The target is a cupin type-2 domain-containing protein from an Acidimicrobiaceae bacterium, possibly represented here by a single domain. Its site is a patch of β-strands bordered by loops and a helical segment, and the binder is a 119-residue nanobody. All structures and binding effects described here come from computation, not from experiment.

Target sequence: MSRTEFDRIRTEGGYDEPYVVDFAVRGNPEMHAHPFDAVLLMTSGEFTLKFESNEQQMRAGDLCMVEAGTLHAEVCNAGEAIAIAAARPVSS

Starting nanobody: EVQLVESGGGVVQPGGSLRLSCAASGSTSGAYIMAWYRQAPGKQRELVALIMKGGRISSADSVKGRFTISRVNAKDTVYLQMNSLRPEDTALYYCYMWLLYNGRAPGYWGQGTLVTVSS

The two are predicted to dock like this:
């Protein structure tokens, strides 16, 4: 997935300004949830995105969306796991 | 440690107005998301209104036209102007902020401020 395609998804989906995150530094290995929808595109490195019943390996070029309220954890054993990410409010 | 401090709750008559405010204190690096949630007795916590750093707003259909969310980024402060209050708006109102640069658990909740709308 390219940055251009990520930006199209972000704009069309009503996501706000993107930000950079390194899950090697900021990943939360404990199950948590957030009250907003998030989208991310991996740009370098790797980490494991864990859900209640499955997990997904995230590497450069991989895109993932995590809906508000979804329990997940970010487990990174690599030296870096850099993504560009954005969030949007939940429509009610 | 970051702490959210809410104020502005109280008892009002139907049709009345209240303004809630919430400020982040402690070590903050700025909020990406600010929101108000509410929880009535016996009900699940629900989103009332949310405002992004870029100003994008979302609000529950039940409060559209009556409640207005706003924020002051330089002070990490969020407001909820509540007009035309109804008894069904009675709830504990929680402030929520998502702080971009605060550790592994960037989401913070306030302890809540009670709003009671009764005749």
């Amino acid at each position: 997935m390219s940055r251009t395609e990520f930006d199209r998804i972000r704009t069309e989906g009503g996501y706000d300004e993107p930000y950079v995150v390194d899950f090697a530094v900021r990943g939360n290995p404990e199950m948590h949830a957030h009250p907003f929808d998030a989208v991310l595109l991996m740009t370098s490195g790797e980490f494991t995105l864990k859900f209640e019943s499955n997990e997904q390996q995230m590497r450069a070029g991989d895109l993932c969306m995590v809906e508000a309220g979804t329990l997940h954890a970010e487990v990174c054993n690599a030296g870096e796991a850099i993504a560009i990410a954005a969030a949007r409010p939940v429509s009610s | 440690e970051v702490q959210l401090v809410e104020s502005g709750g109280g008892v009002v008559q139907p049709g009345g107005s209240l303004r809630l405010s919430c400020a982040a204190s402690g070590s903050t690096s700025g909020a990406y998301i600010m929101a108000w949630y509410r929880q009535a007795p016996g009900k699940q916590r629900e989103l009332v209104a949310l405002i992004m750093k870029g100003g994008r707003i979302s609000s529950a259909d039940s409060v559209k036209g009556r409640f207005t969310i706003s924020r002051v980024n330089a002070k990490d402060t969020v407001y909820l102007q509540m007009n035309s209050l109804r008894p069904e708006d009675t709830a504990l109102y929680y402030c929520y902020m998502w702080l971009l640069y605060n550790g592994r658990a960037p989401g913070y909740w306030g302890q809540g401020t009670l709003v009671t709308v009764s005749s």

Both chains are numbered sequentially, without an antibody numbering scheme. The target's strands contribute Tyr19 to Asp22, Phe36 and Ala87 to Pro89, its helix Val25 and Arg26, and its loops Gly14, Asp16, Pro35 and Val90. Each mutant is built on and compared with the best design so far, the incumbent. Substituted positions always belong to the binder.

## Mutant 1: L50V

Leu50 in CDR2 rests against the target's Pro89. With L50V, predicted binding is essentially unchanged, and the incumbent stays. Valine still reaches Pro89, so a shorter hydrophobic side chain seems sufficient.

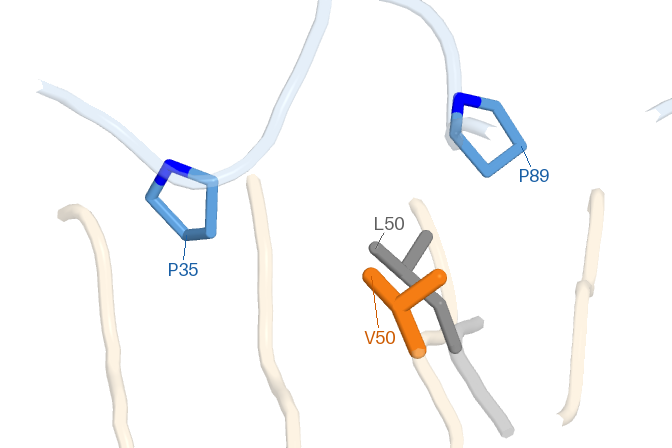
L50V near target Pro35 and Pro89, with the old side chain gray, the new one orange and target residues blue. Only one of the repeated predictions is pictured each time, with dashes for its possible hydrogen bonds; some don't hold up in repeat predictions, and the text doesn't count them.

## Mutant 2: W98L, G103P

In CDR3, Trp98 lies against target Tyr19 and Phe36, while Gly103 grazes target Arg26. The mutant ranks far worse and cannot be placed reliably. Losing the aromatic ring or constraining the loop with proline could each be responsible.

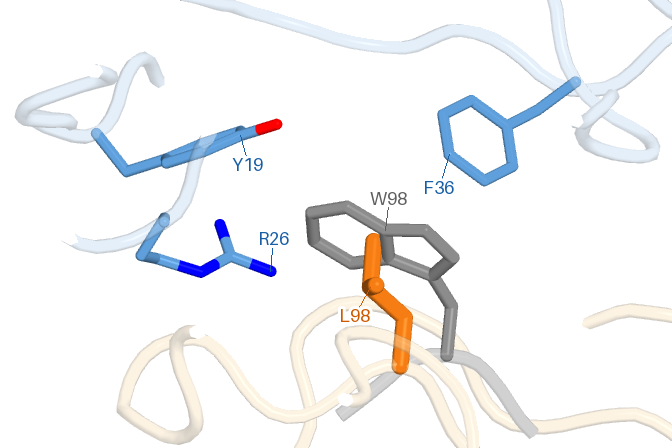
W98L with target Tyr19, Arg26 and Phe36.

## Mutant 3: R56K

Arg56 in CDR2 hydrogen-bonds to the backbone of target Gly14 and touches Pro89. R56K ranks about level and is not retained. Lysine gives up the hydrogen bond but lies along target Gly14, Tyr15, Asp16 and Pro89, suggesting that the bond is dispensable.

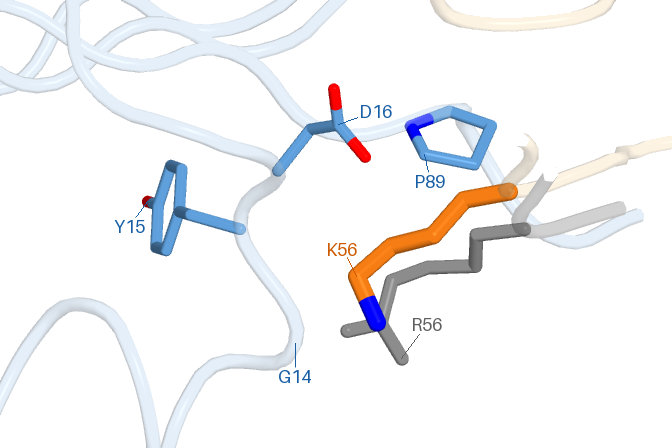
R56K with target Gly14, Tyr15, Asp16 and Pro89.

## Mutant 4: R56H

R56H replaces the same arginine beside target Gly14 and Pro89. Predicted binding again holds steady, and Arg56 stays. Histidine hydrogen-bonds to both the Gly14 backbone and target Asp16, so an additional bond need not bring a gain.

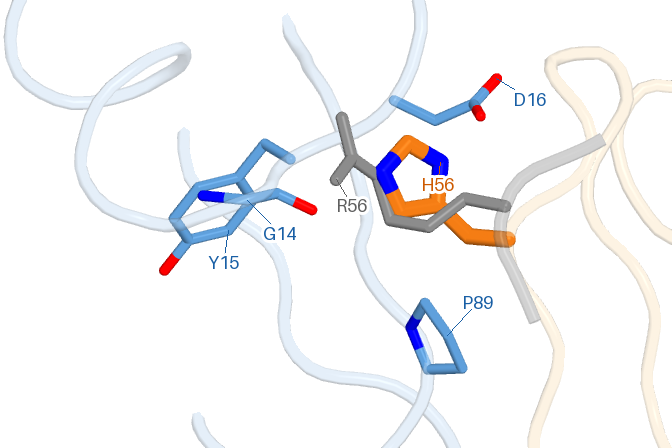
R56H with target Gly14, Tyr15, Asp16 and Pro89.

## Mutant 5: L50Q, A105K

Leu50 contacts target Pro89, whereas Ala105 in CDR3 has no consistent partner. Together, the substitutions are predicted to weaken binding, and the docking becomes uncertain. A polar amide may suit the proline ring less than leucine or valine, although the lysine could also contribute.

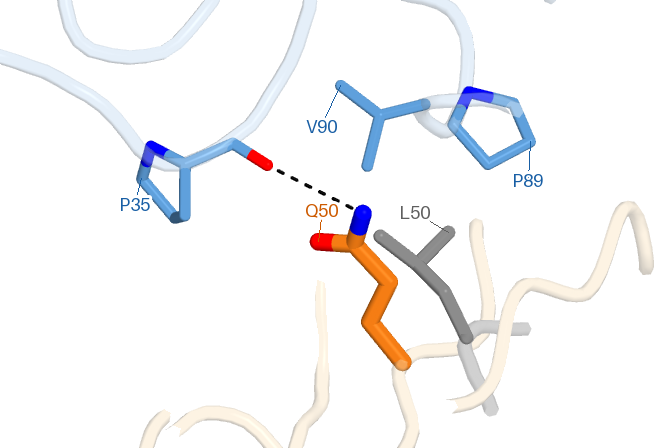
L50Q with target Pro35, Pro89 and Val90.

## Mutant 6: Y32R

Tyr32 in CDR1 hydrogen-bonds to the backbone of target Glu17 and Ala87 and leans on Tyr19. Y32R is a poorer predicted binder, with no dependable placement. A charged group probably fits badly against the nonpolar surfaces of Tyr19 and Ala87.

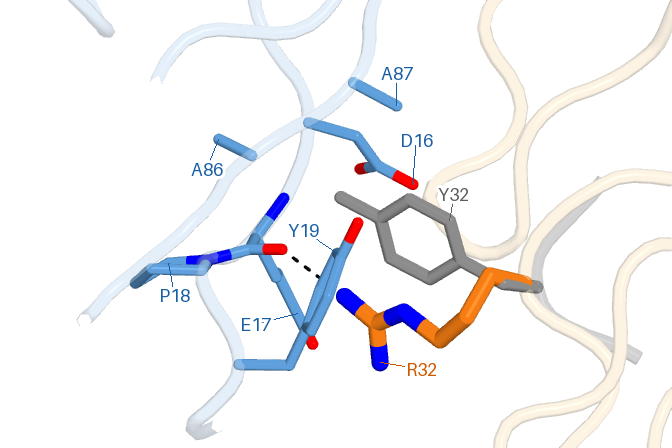
Y32R with target Asp16 to Tyr19, Ala86 and Ala87.

## Mutant 7: I33V

Ile33 in CDR1 sits against target Phe36. I33V is predicted to strengthen binding and becomes the incumbent. Valine keeps the same partner, so the contacts do not explain the gain; a smaller branched side chain may simply fit more easily.

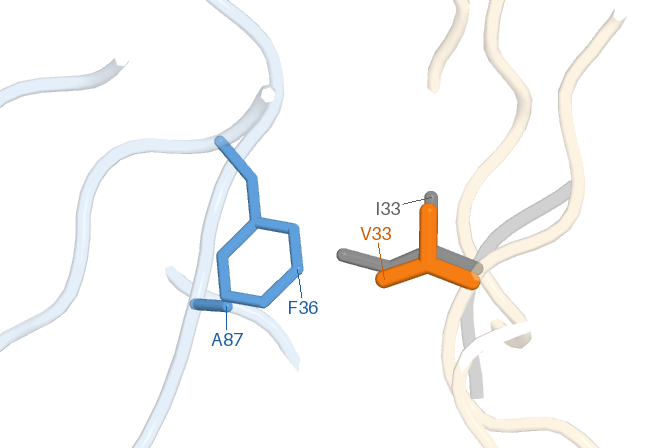
I33V with target Phe36 and Ala87.

## Mutant 8: G54N, R56Y

The backbone of Gly54 in CDR2 hydrogen-bonds to target Asp16, and Arg56 meets target Gly14 and Pro89. This pair ranks far worse and yields no trustworthy binding geometry. Asparagine may disturb a turn that needs glycine, or tyrosine may be too bulky where lysine and histidine fit.

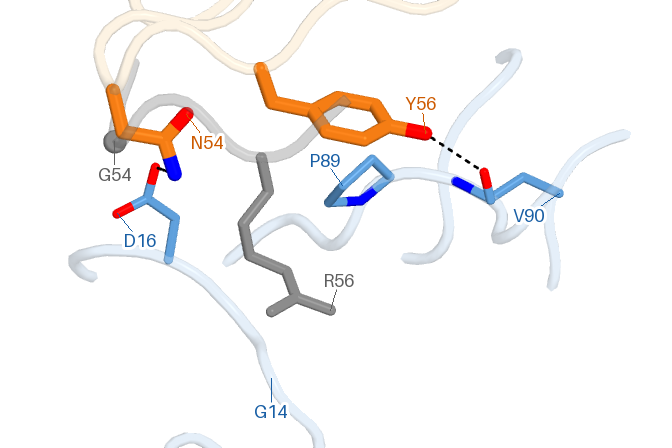
G54N and R56Y with target Gly14, Asp16, Pro89 and Val90.

## Mutant 9: K53Y

In the incumbent, Lys53 of CDR2 also hydrogen-bonds to target Asp16 through its backbone. K53Y ranks worse. That bond survives, but binder Arg104 loses one to the backbone of target Gly27. Removing a positive charge near Asp16 may matter, though the contacts leave the cause unclear.

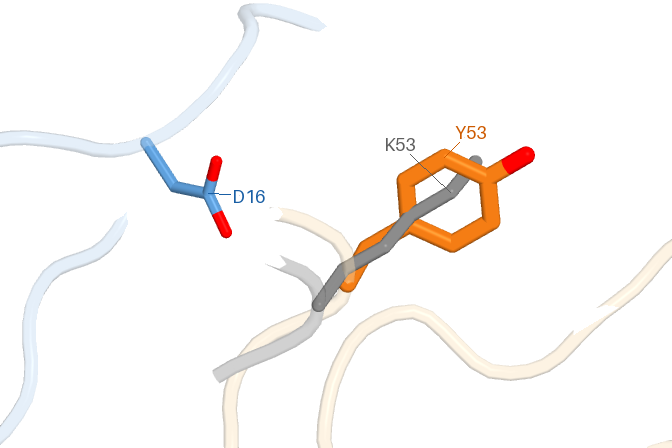
K53Y with target Asp16.

## Mutant 10: L99I

Leu99 in CDR3 forms a backbone hydrogen bond with target Arg26. L99I is predicted to weaken binding. Isoleucine makes no lasting target contact, and the bonds from binder Lys53 to Asp16 and from binder Arg104 to Gly27 also disappear. Branching close to the backbone may reshape the loop.

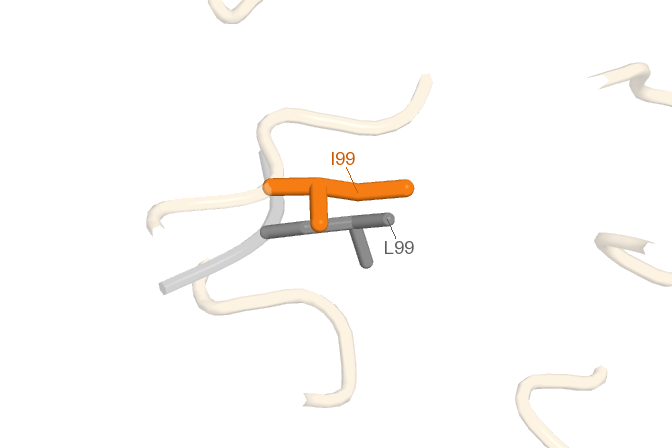
L99I, with no target residue close enough to be drawn.

## Mutant 11: M52E

Met52 in CDR2 nestles among target Asp16, Ala87, Arg88 and Pro89. M52E is a far poorer predicted binder, and its position on the target is unresolved. Glutamate would bring a charge into a largely nonpolar contact, close to the like-charged Asp16.

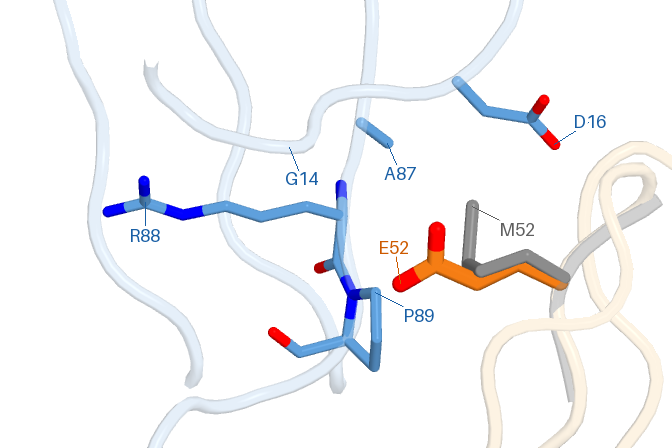
M52E, laid onto the incumbent's pose, with target Gly14, Asp16 and Ala87 to Pro89.

## Mutant 12: L50V, W98Y, G103R

In the incumbent, Leu50 touches target Pro35 and Pro89, Trp98 touches Phe36, and Gly103 brushes Val25 and Arg26. The triple mutant ranks better and is carried forward. Val50 keeps both prolines, Tyr98 keeps Phe36 and adds a hydrogen bond to target Tyr19, and Arg103 remains peripheral. Binder Ala35 and Leu47 now reach Pro35, and binder Ser58 rests on Val90, although Arg104 loses its Gly27 bond. L50V was neutral earlier, which points to the CDR3 substitutions without separating them.

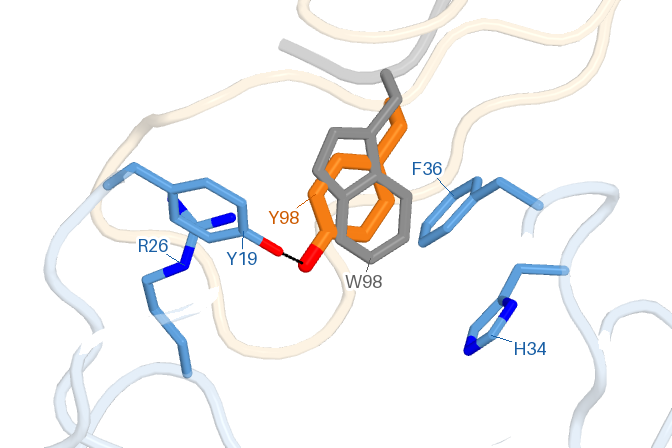
W98Y with target Tyr19, Arg26, His34 and Phe36.

## Mutant 13: Y32L, P106D

Tyr32 contacts target Asp16, Tyr19 and Ala87 and bonds to the Glu17 and Ala87 backbone, while Pro106 in CDR3 abuts target Arg26. The pair is predicted to strengthen binding greatly and becomes the incumbent.

Leu32 retains only Tyr19, and Asp106 forms a salt bridge with Arg26. Binder Arg103 now runs along target Val20 to Asp22, with a backbone-to-backbone hydrogen bond to Asp22. The Ala35 contact and the hydrogen bonds of binder Tyr98 and Leu99 are lost. The salt bridge and strand contact plausibly outweigh these losses, but neither substitution is tested alone.

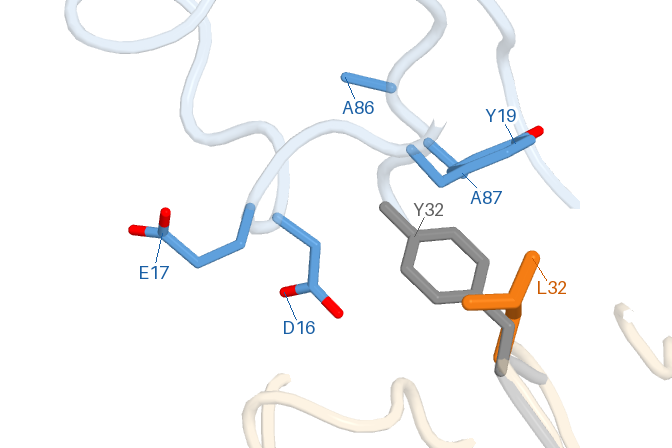
Y32L with target Asp16, Glu17, Tyr19, Ala86 and Ala87.

## Mutant 14: Y96N

Tyr96, at the base of CDR3, lies against target Pro35. Y96N ranks worse. Asparagine hardly reaches the proline, suggesting that the broad aromatic face provides useful cover.

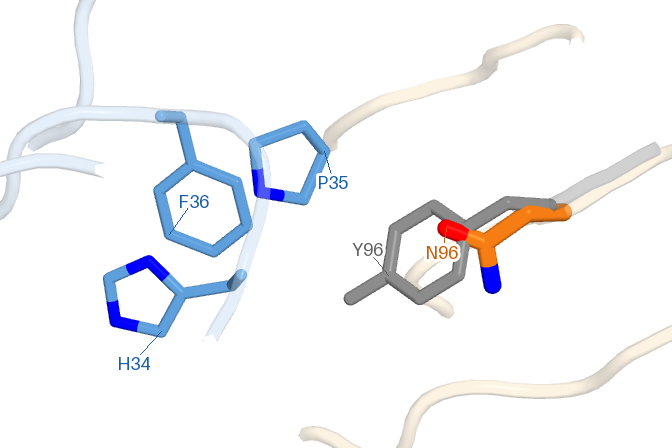
Y96N with target His34, Pro35 and Phe36.

## Mutant 15: M52K, Y98F

Met52 now contacts target Phe36 and Ala87 to Pro89, and Tyr98 also meets Phe36. The result is a far poorer predicted binder with no reliable docking. As with glutamate, a charge at position 52 is the likely difficulty, although loss of the Tyr98 hydroxyl cannot be excluded.

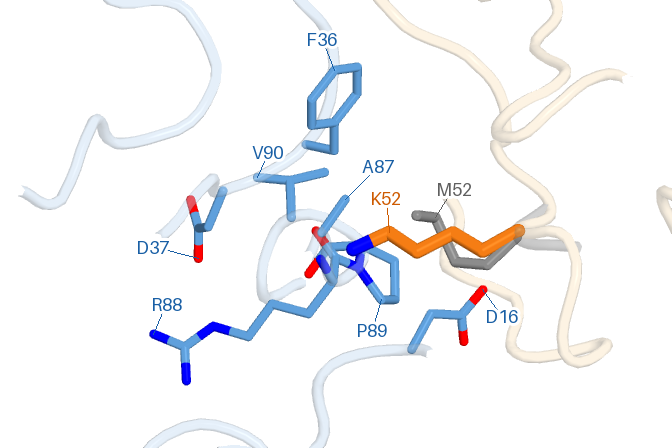
M52K, laid onto the incumbent's pose, with nearby target residues including Phe36 and Ala87 to Pro89.

## Mutant 16: Y98L, R103P

Tyr98 contacts target Phe36, and Arg103 follows the target strand from Val20 to Asp22. These substitutions are predicted to weaken binding sharply. Leu98 still meets Phe36, but Pro103 leaves the strand and only skims Arg26. New contacts, binder Arg56 in a salt bridge with Asp16 and binder Asp106 against target His32, do not compensate. Proline lacks a backbone NH and suits strand pairing poorly, but both mutants containing it also carry Leu98.

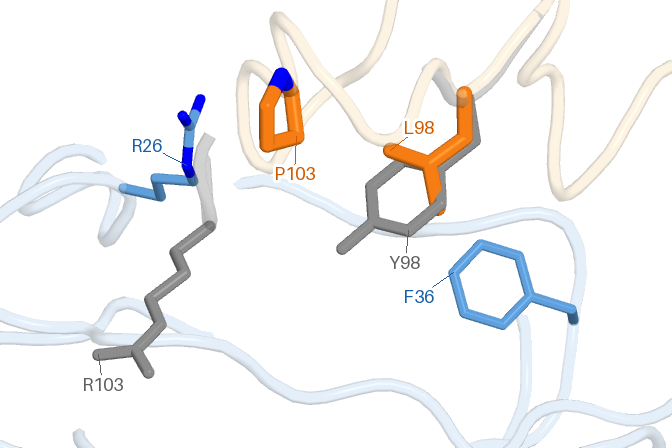
Y98L and R103P, with the incumbent laid onto the new pose, beside target Arg26 and Phe36.

## Mutant 17: L32F, K53T, R104I

Leu32 touches target Tyr19, the Lys53 backbone bonds to Asp16, and Arg104 in CDR3 lies over Val25 and Arg26. The mutant ranks far worse. Phe32 and Ile104 have no stable partners, and Thr53 scarcely meets Asp16. Binder Tyr37, Val50 and Gly54 lose their respective contacts with Pro35, Pro89 and Asp16, while Arg56, Leu100 and Arg103 gain others. The binder appears to shift, and no single substitution can be blamed.

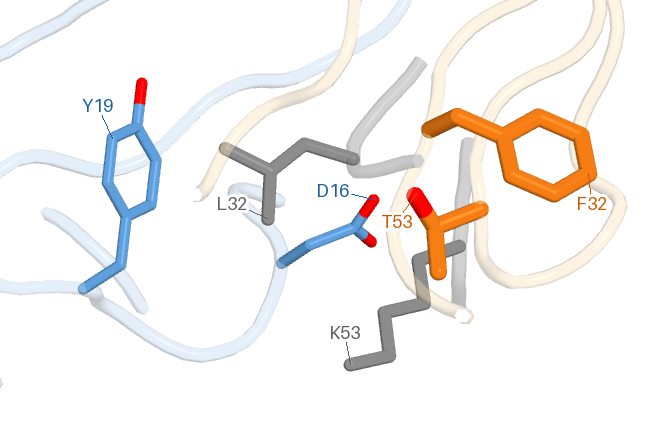
L32F and K53T with target Asp16 and Tyr19.

## Mutant 18: L32Y, K53I

The same Leu32 and Lys53, facing target Tyr19 and Asp16, are replaced. This mutant is a poorer predicted binder. Tyr32 recovers its backbone bonds to Glu17 and Ala87, and Tyr98 bonds to Tyr19 again, but Ile53 nearly leaves Asp16 and Arg103 loses Val21. Every mutant lacking Lys53 ranks worse, so the cost may lie there as well as, or instead of, at position 32.

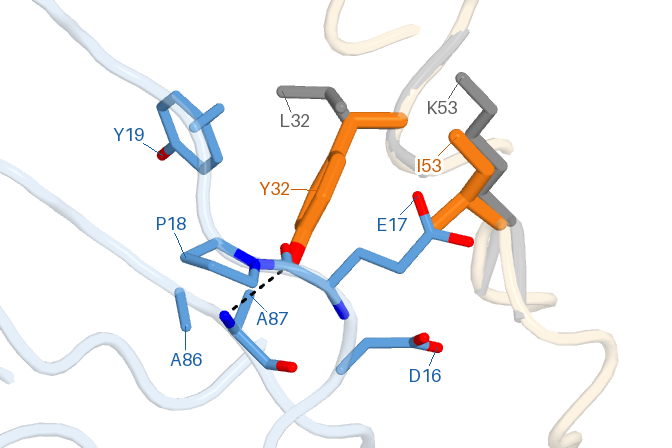
L32Y and K53I with target Asp16 to Tyr19, Ala86 and Ala87.

## Final design and preferences of the site

The best design is mutant 13, carrying Y32L, I33V, L50V, W98Y, G103R and P106D. It ranks far better than the starting nanobody, and its interface is predicted with confidence.

Final sequence: EVQLVESGGGVVQPGGSLRLSCAASGSTSGALVMAWYRQAPGKQRELVAVIMKGGRISSADSVKGRFTISRVNAKDTVYLQMNSLRPEDTALYYCYMYLLYNRRADGYWGQGTLVTVSS

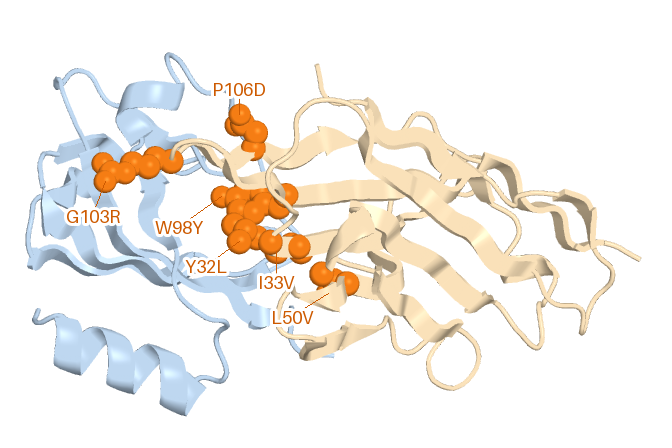
The final complex, with the target pale blue, the binder pale orange and side chains that differ from the start as orange spheres.

The predictions favor a nonpolar center over target Pro35, Phe36, Ala87 and Pro89. The binder supplies it with valine at 33, valine or leucine at 50, methionine at 52 and aromatic rings at 96 and 98, supported by framework Tyr37 and Leu47. Leu32 and Leu100 cover target Tyr19.

At the rim, the predictions favor Lys53 and Gly54 with their backbones toward target Asp16, Arg103 along the strand ending at Asp22, Arg104 over the helix and Asp106 opposite Arg26. Several of these preferences rest on combined substitutions. Position 56 accepts arginine, lysine or histidine.

The predictions disfavor charge at 52, arginine at 32, asparagine at 96, isoleucine at 99, replacement of Lys53, and Leu98 combined with Pro103. Extra hydrogen bonds alone do not reliably improve predicted binding.